# Designing a nanobody against a stress-response A/B barrel protein

The target is a stress-response A/B barrel domain-containing protein from Thermothelomyces.

Target sequence: MPVLQRDTLFKLAGGNKQDRDRLIEAYQVLAREARKDGKPYIADVEVRPLLDHKASQGYTLRARTSFASAEDMRYFDSECPAHKALKERVMSLGSVLAPPLVLVTELEESV

Starting nanobody, numbered sequentially along the chain: EVQLVESGGGVVQPGGSLRLSCVASRINLKDNAMAWYRQTPGNQRDWLATIDTKSGTKYADSVKGRFTVSRDNAKNTVYLQMNSLRPEDTALYYCRDYFSPYWGQGTLVTVSS

The two are predicted to dock like this:
Amino acid sequence: MPVLQRDTLFKLAGGNKQDRDRLIEAYQVLAREARKDGKPYIADVEVRPLLDHKASQGYTLRARTSFASAEDMRYFDSECPAHKALKERVMSLGSVLAPPLVLVTELEESV
Amino acid sequence: EVQLVESGGGVVQPGGSLRLSCVASRINLKDNAMAWYRQTPGNQRDWLATIDTKSGTKYADSVKGRFTVSRDNAKNTVYLQMNSLRPEDTALYYCRDYFSPYWGQGTLVTVSS
């Protein structure tokens, strides 16, 4: 059961749909290939376009990843080869300039 | 915990230069893209510059030609060279890991006569 939920929001310059679709594909690859100790460890990967709307404030894509522990999220950031590959793919996209907005929510424990 | 520590801020006259440093621990900068931001009171943090793992760089239009980001992987350090400083560059300057929520504490730059 995940205890951390991470939202990563990207601004793609000019609302570039090609780069958006490439980024969606990169997260689909992450979902299939991410492993810790030979086992999948990302509890959920969901990637969705944002509406083209003033309330979205220029953000075009939200990627959501969920983790069972803070250690799994640290591994995701520092060691995971699949995440490293995604980072490299994103940095090659011409319309991704500024860093994404990264937000982390702690989920309440069930009693 | 990943920690990022900025330094090199200070008081400088208009037209002057400063070099900021960001030293990282518990994260390897050779494998991570990094970014610089600044913030004035009452405002959101503004993105300034990015450096990727292969030393490729991107800049906000407001600082292009005046600011240069660089890295020294042996020292696990990222730099921001700021030239031709103006009073409107007065701000708290932060470094950040590009893809994660890790931020530094900031270093203050004051540009004033």

All structures and changes in binding described here are computed predictions, not measurements.

## CDR3 and CDR2

The starting nanobody is the reference for comparison. Its Lys58, in CDR2, touches the target's Leu97 and hydrogen-bonds to the Val96 backbone. Its Phe99, in CDR3, rests against the target's Lys87, Val90 and Met91, with a backbone hydrogen bond to Arg6. How would threonine in place of Lys58, together with leucine in place of Phe99, change the interaction?

Result: It is predicted to weaken it. Thr58 makes no lasting contact, and Leu99 reaches the target's Phe10 and Pro100 but leaves Met91. The binder's Tyr98 also loses its hydrogen bonds. Either change could be responsible.

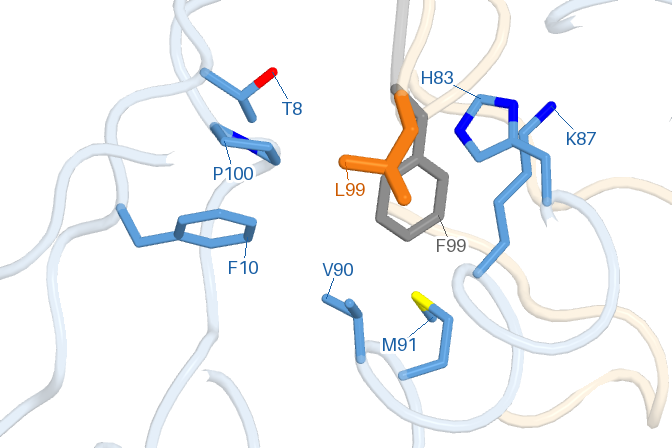
Leucine in place of Phe99 near the target's Phe10, Lys87, Val90 and Met91, with the old side chain gray, the new one orange and target residues blue. The close-ups each come from a single predicted structure, whose polar contacts are dashed; a bond that most other predictions lack is treated as absent in the text.

Does a mutant with only tryptophan in place of Phe99, at that same site beside the target's Lys87, Val90 and Met91, outperform the reference?

Result: Yes, it is predicted to, and it becomes the reference. Trp99 keeps those three neighbors and adds the target's Phe10 and Pro100. The Arg6 hydrogen bond goes, as do the binder's Asp31 salt bridge to Lys84 and Asn32 hydrogen bond to Lys87. The larger ring probably covers enough nonpolar surface to outweigh these losses.

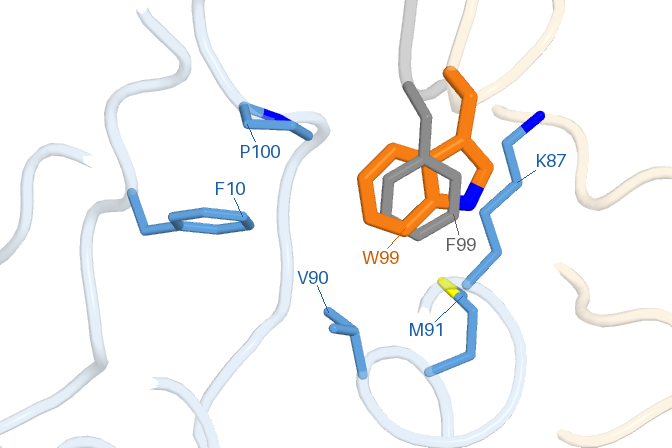
Tryptophan in place of Phe99, with the target's Phe10, Lys87, Val90, Met91 and Pro100.

The binder's Tyr98 lies against the target's Met91, Ala98, Pro99 and Pro100 and hydrogen-bonds to the backbone of Leu97 and Ala98. Would histidine in place of Tyr98 make a stronger or a weaker candidate?

Result: Much weaker, the prediction suggests. His98 loses both hydrogen bonds and the Ala98 contact, while the binder's Ala35, Thr50 and Trp99 each give up a contact. A smaller, more polar ring seems a poor match for this nonpolar patch.

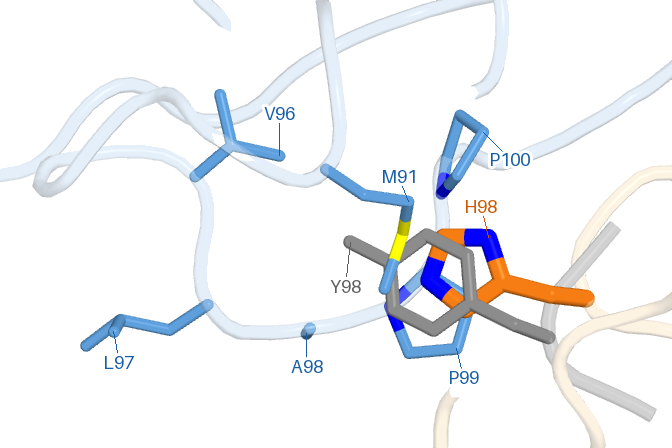
Histidine in place of Tyr98, with the target's Met91 and Val96 through Pro100.

## CDR1 and CDR3

The binder's Ala33, in CDR1, just grazes the target's Met91. How would tyrosine in place of Ala33 change the interaction?

Result: It would weaken it, as modelled. Tyr33 meets the target's Lys87 and Met91, but the binder's Thr50, Lys58 and Tyr98 each lose a hydrogen bond to the target's backbone at Leu93 or Leu97. The bulky ring may push the binder slightly off that loop.

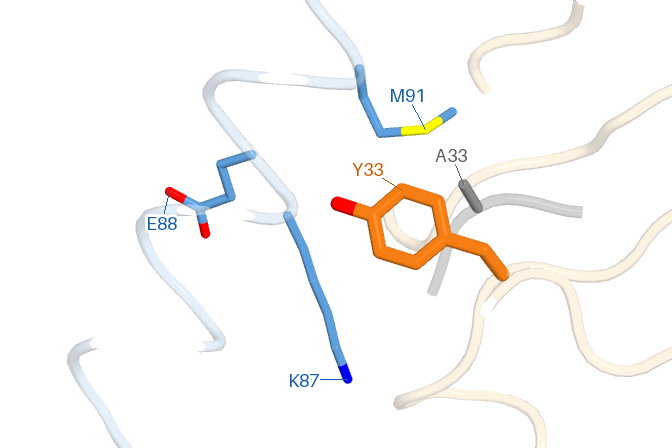
Tyrosine in place of Ala33, with the target's Lys87, Glu88 and Met91.

The binder's Asn32 now has no lasting contact, while Tyr98 retains its nonpolar neighbors and both hydrogen bonds. Does a mutant with tyrosine in place of Asn32 and phenylalanine in place of Tyr98 outperform the reference?

Result: Yes, in the prediction it does, and both changes carry forward. Tyr32 makes no lasting contact either. Phe98 still lies against the target's Met91, Ala98, Pro99 and Pro100, without the hydrogen bonds. This suggests that the ring matters more than the hydroxyl, although neither change can be credited alone.

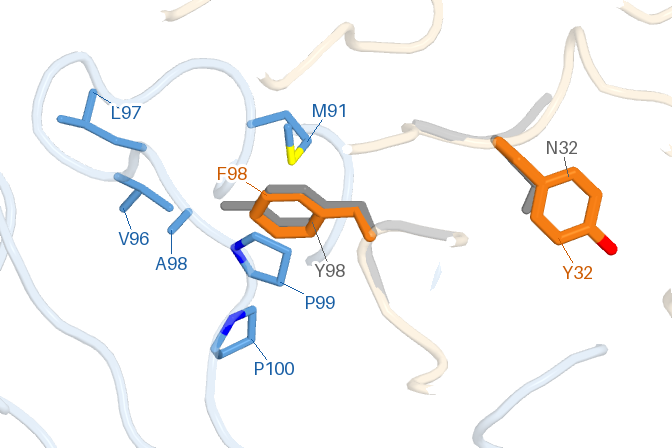
Phenylalanine in place of Tyr98 and tyrosine in place of Asn32, with the target's Met91 and Val96 through Pro100.

The binder's Arg96, in CDR3, leans against the target's Pro99. Would asparagine in place of Arg96 make a stronger or a weaker candidate?

Result: Far weaker, by prediction. Asn96 has no lasting contact, the binder's Ala35 also leaves Pro99, and Thr50 loses its hydrogen bond to the target's Leu97. Arginine's long side chain probably helps enclose the proline in a way that a short amide cannot.

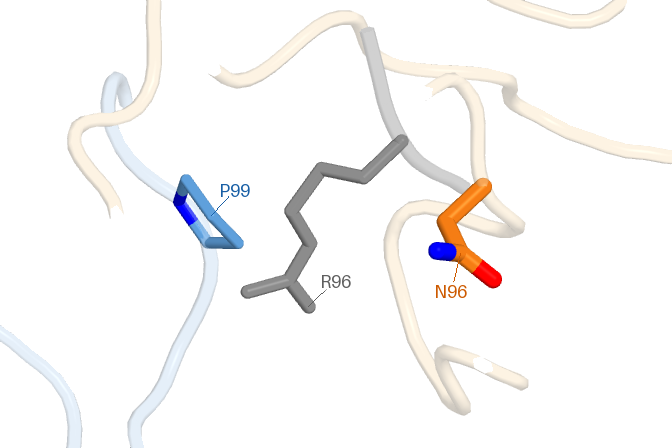
Asparagine in place of Arg96, with the target's Pro99.

In the current reference, Trp99 touches the target's Phe10, Lys87, Val90 and Pro100. How would aspartate in place of Trp99 change the interaction?

Result: It is predicted to weaken it greatly. Asp99 forms salt bridges with the target's Arg6 and Lys87 and a hydrogen bond with His83, but leaves Phe10 and Val90. The binder shifts, and its Ala35 and Arg96 come away from the target's Pro99. The new polar contacts apparently cannot replace the nonpolar surface that tryptophan covers.

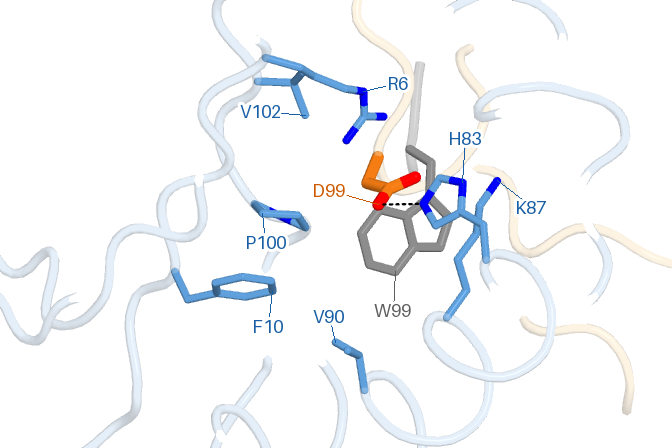
Aspartate in place of Trp99, with the target's Arg6, Phe10, His83, Lys87 and Val90.

The binder's Arg96 and Phe98 both touch the target's Pro99, and Phe98 also meets Met91, Ala98 and Pro100. Does a mutant with threonine in place of Arg96 and leucine in place of Phe98 outperform the reference?

Result: No, it is predicted to underperform by a wide margin. Its position on the target is too uncertain to describe contacts. Shrinking two side chains around one proline may remove too much support, but their effects cannot be separated.

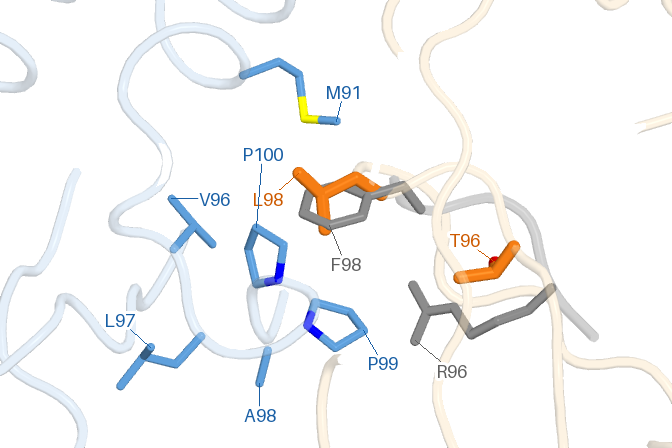
Leucine in place of Phe98 and threonine in place of Arg96, with the target's Met91 and Val96 through Pro100.

Would glutamine in place of Trp99, the ring between the target's Phe10, Lys87, Val90 and Pro100, make a stronger or a weaker candidate?

Result: Much weaker, it seems from the prediction, and no reliable bound arrangement emerges. Glutamine is uncharged, so the trouble with aspartate is probably more than charge: both lack a broad nonpolar face.

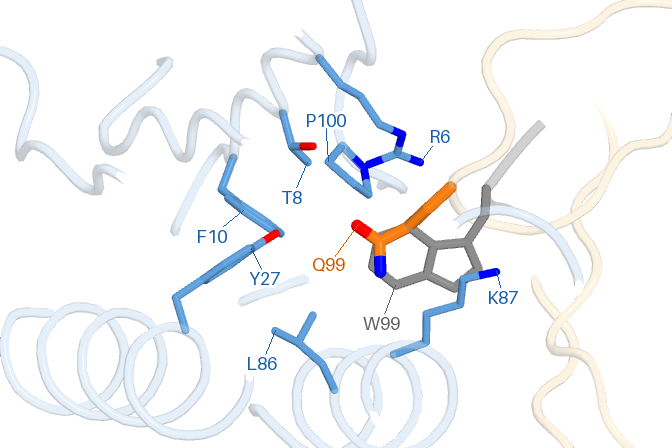
Glutamine in place of Trp99, with the target's Arg6, Phe10, Leu86, Lys87 and Pro100.

The binder's Ala33 now sits against the target's Met91. How would aspartate in place of Ala33 change the interaction?

Result: It is predicted to strengthen it, and this mutant becomes the reference. Asp33 touches the same Met91, so the contacts do not explain the gain. Aspartate is much smaller than tyrosine and its charge may suit the target's nearby Lys87, though no salt bridge appears.

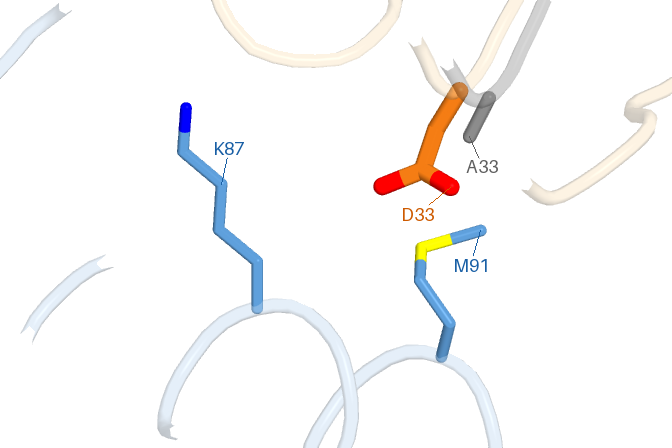
Aspartate in place of Ala33, with the target's Lys87 and Met91.

The binder's Phe98 lies against the target's Met91, Ala98, Pro99 and Pro100. Does a mutant with lysine in place of Phe98 outperform the reference?

Result: No, it falls far short in the prediction and cannot be placed reliably on the target. Burying a flexible, charged side chain among these nonpolar residues is likely to be costly.

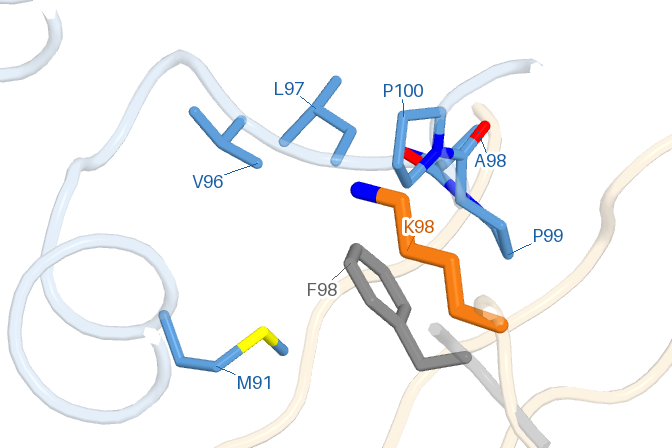
Lysine in place of Phe98, laid onto the earlier design's pose, with the target's Met91 and Val96 through Pro100.

## CDR2 and the rim of the interface

The binder's Asn28, in CDR1, has no lasting contact with the target. Would aspartate in place of Asn28 make a stronger or a weaker candidate?

Result: Neither; the two are predicted to be about equivalent, so the reference stays. Asp28 is also out of contact, and its charge is presumably too distant to matter.

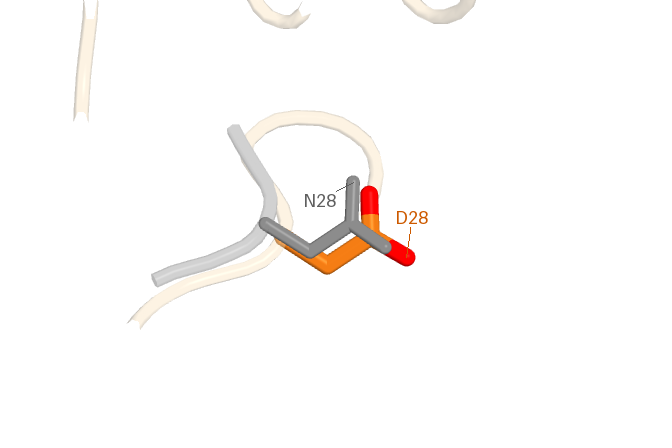
Aspartate in place of Asn28, with no target residue close enough to be drawn.

The binder's Asp52, in CDR2, touches the target's Met91, while its Pro101, in CDR3, now makes no lasting contact. How would alanine in place of Asp52, together with glycine in place of Pro101, change the interaction?

Result: It likely wouldn't change the predicted binding, and neither change is kept. Ala52 still touches Met91 and Gly101 stays free, although the binder's Trp47 loses contact with the target's Pro99. Unless the changes offset each other, neither the carboxylate nor the proline ring seems essential.

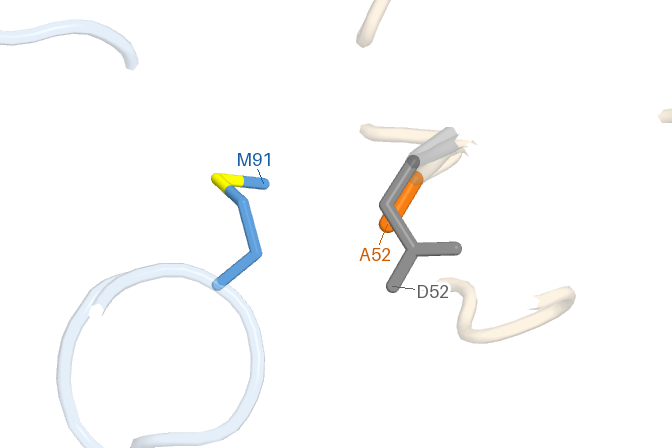
Alanine in place of Asp52, with the target's Met91.

Does a mutant with methionine in place of Asp52, again beside the target's Met91, outperform the reference?

Result: No, its predicted binding is far poorer. Met52 touches Met91, and the binder's Lys54 gains a salt bridge with the target's Glu88. However, the binder's Ala35, Thr50 and Lys58 lose contacts with the target's Pro99, Leu97 and Val96, respectively. Since alanine appears tolerated, the longer side chain probably crowds the site.

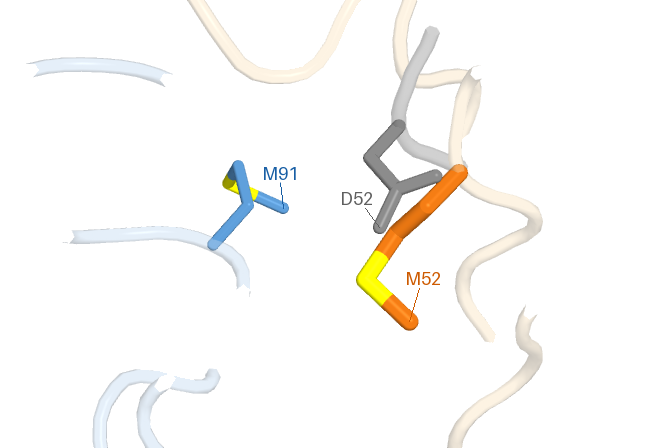
Methionine in place of Asp52, with the target's Met91.

The binder's Thr50, in CDR2, hydrogen-bonds to the backbone of the target's Leu97. Would aspartate in place of Thr50 make a stronger or a weaker candidate?

Result: Far weaker, as computed. Asp50 only brushes the target's Met91 and Leu97, and the hydrogen bond is gone. The binder's Ala35 and Lys58 also lose contacts along that loop. Threonine's hydroxyl can donate to a backbone carbonyl and a carboxylate cannot, which may leave an unpaired charge in nonpolar surroundings.

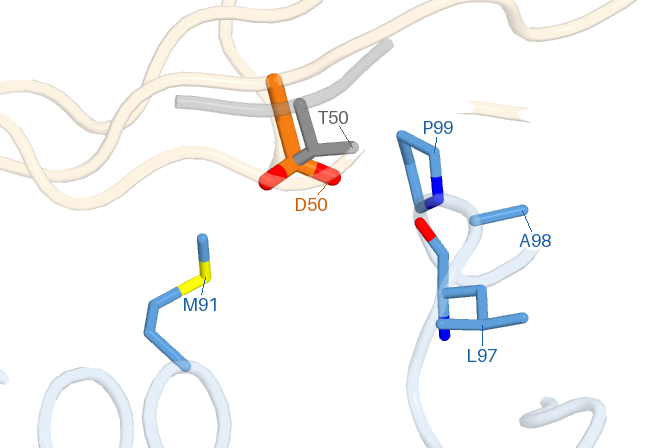
Aspartate in place of Thr50, with the target's Met91, Leu97, Ala98 and Pro99.

The binder's Gly56, in CDR2, has no lasting contact with the target. How would asparagine in place of Gly56 change the interaction?

Result: Little change is predicted, and the reference keeps glycine. Asn56 makes no lasting contact either, and probably faces solvent.

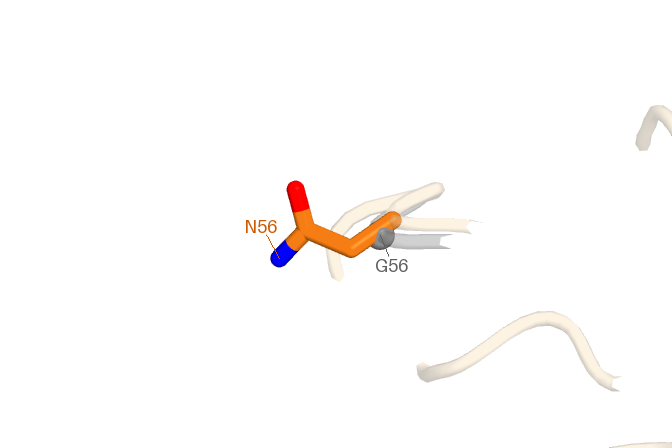
Asparagine in place of Gly56, with no target residue close enough to be drawn.

The binder's Ser100, in CDR3, likewise has no lasting contact. Does a mutant with glycine in place of Ser100 outperform the reference?

Result: No, they are predicted to perform alike, so serine stays. Gly100 gains no contact, and the binder's Trp47 loses its contact with the target's Pro99 at no evident cost. The serine side chain seems to contribute little.

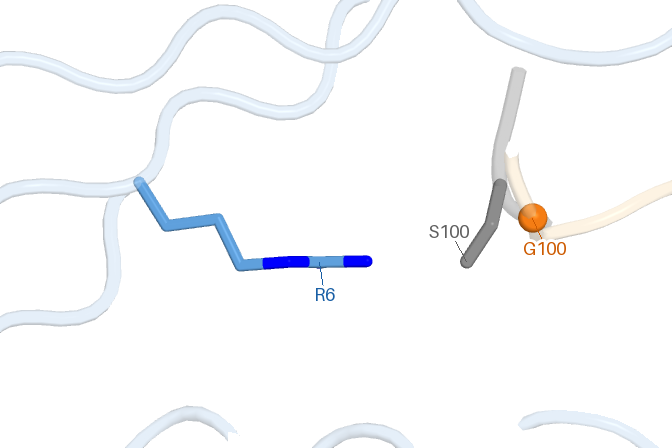
Glycine in place of Ser100, with the target's Arg6.

## The interface as a whole

The best design carries tyrosine in place of Asn32, aspartate in place of Ala33, phenylalanine in place of Tyr98 and tryptophan in place of Phe99. It is predicted to bind far better than the starting nanobody, with a confidently modelled interface.

Its sequence: EVQLVESGGGVVQPGGSLRLSCVASRINLKDYDMAWYRQTPGNQRDWLATIDTKSGTKYADSVKGRFTVSRDNAKNTVYLQMNSLRPEDTALYYCRDFWSPYWGQGTLVTVSS

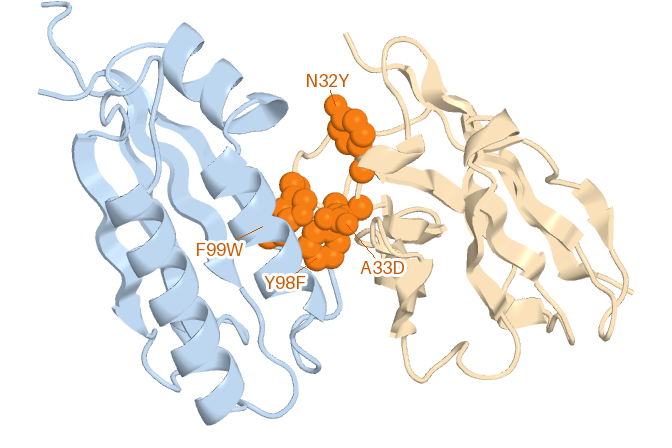
The whole final complex, with the target pale blue, the binder pale orange and the side chains that differ from the start as orange spheres.

The predictions favor a binder that covers the nonpolar surface running from the target's helix at Lys87, Val90 and Met91 into the loop from Leu93 to Pro100. Two aromatic side chains in CDR3 are central. Tryptophan is favored at binder position 99, where it spans the helix, Phe10 and Pro100 of the target. At binder position 98, the best design has phenylalanine over the target's Met91 and Ala98 through Pro100, and tyrosine also fits.

Around those rings, the predictions favor keeping the binder's long Arg96 against the target's Pro99, which Ala35 and the framework residues Tyr37 and Trp47 also touch. The binder's Thr50 and Lys58 supply hydrogen bonds to the target's backbone, though Lys58 is never changed alone. Beside the target's Met91, compact side chains are favored: aspartate at binder position 33, and aspartate or possibly alanine at 52. The changes tried at binder positions 28, 56, 100 and 101 appear to matter little.

The predictions argue against smaller polar or charged replacements for the two rings, a short side chain at binder position 96, a carboxylate at 50, and bulk at 33 or 52. They also disfavor gaining a salt bridge at the expense of the close fit along the target's Val96 to Pro100.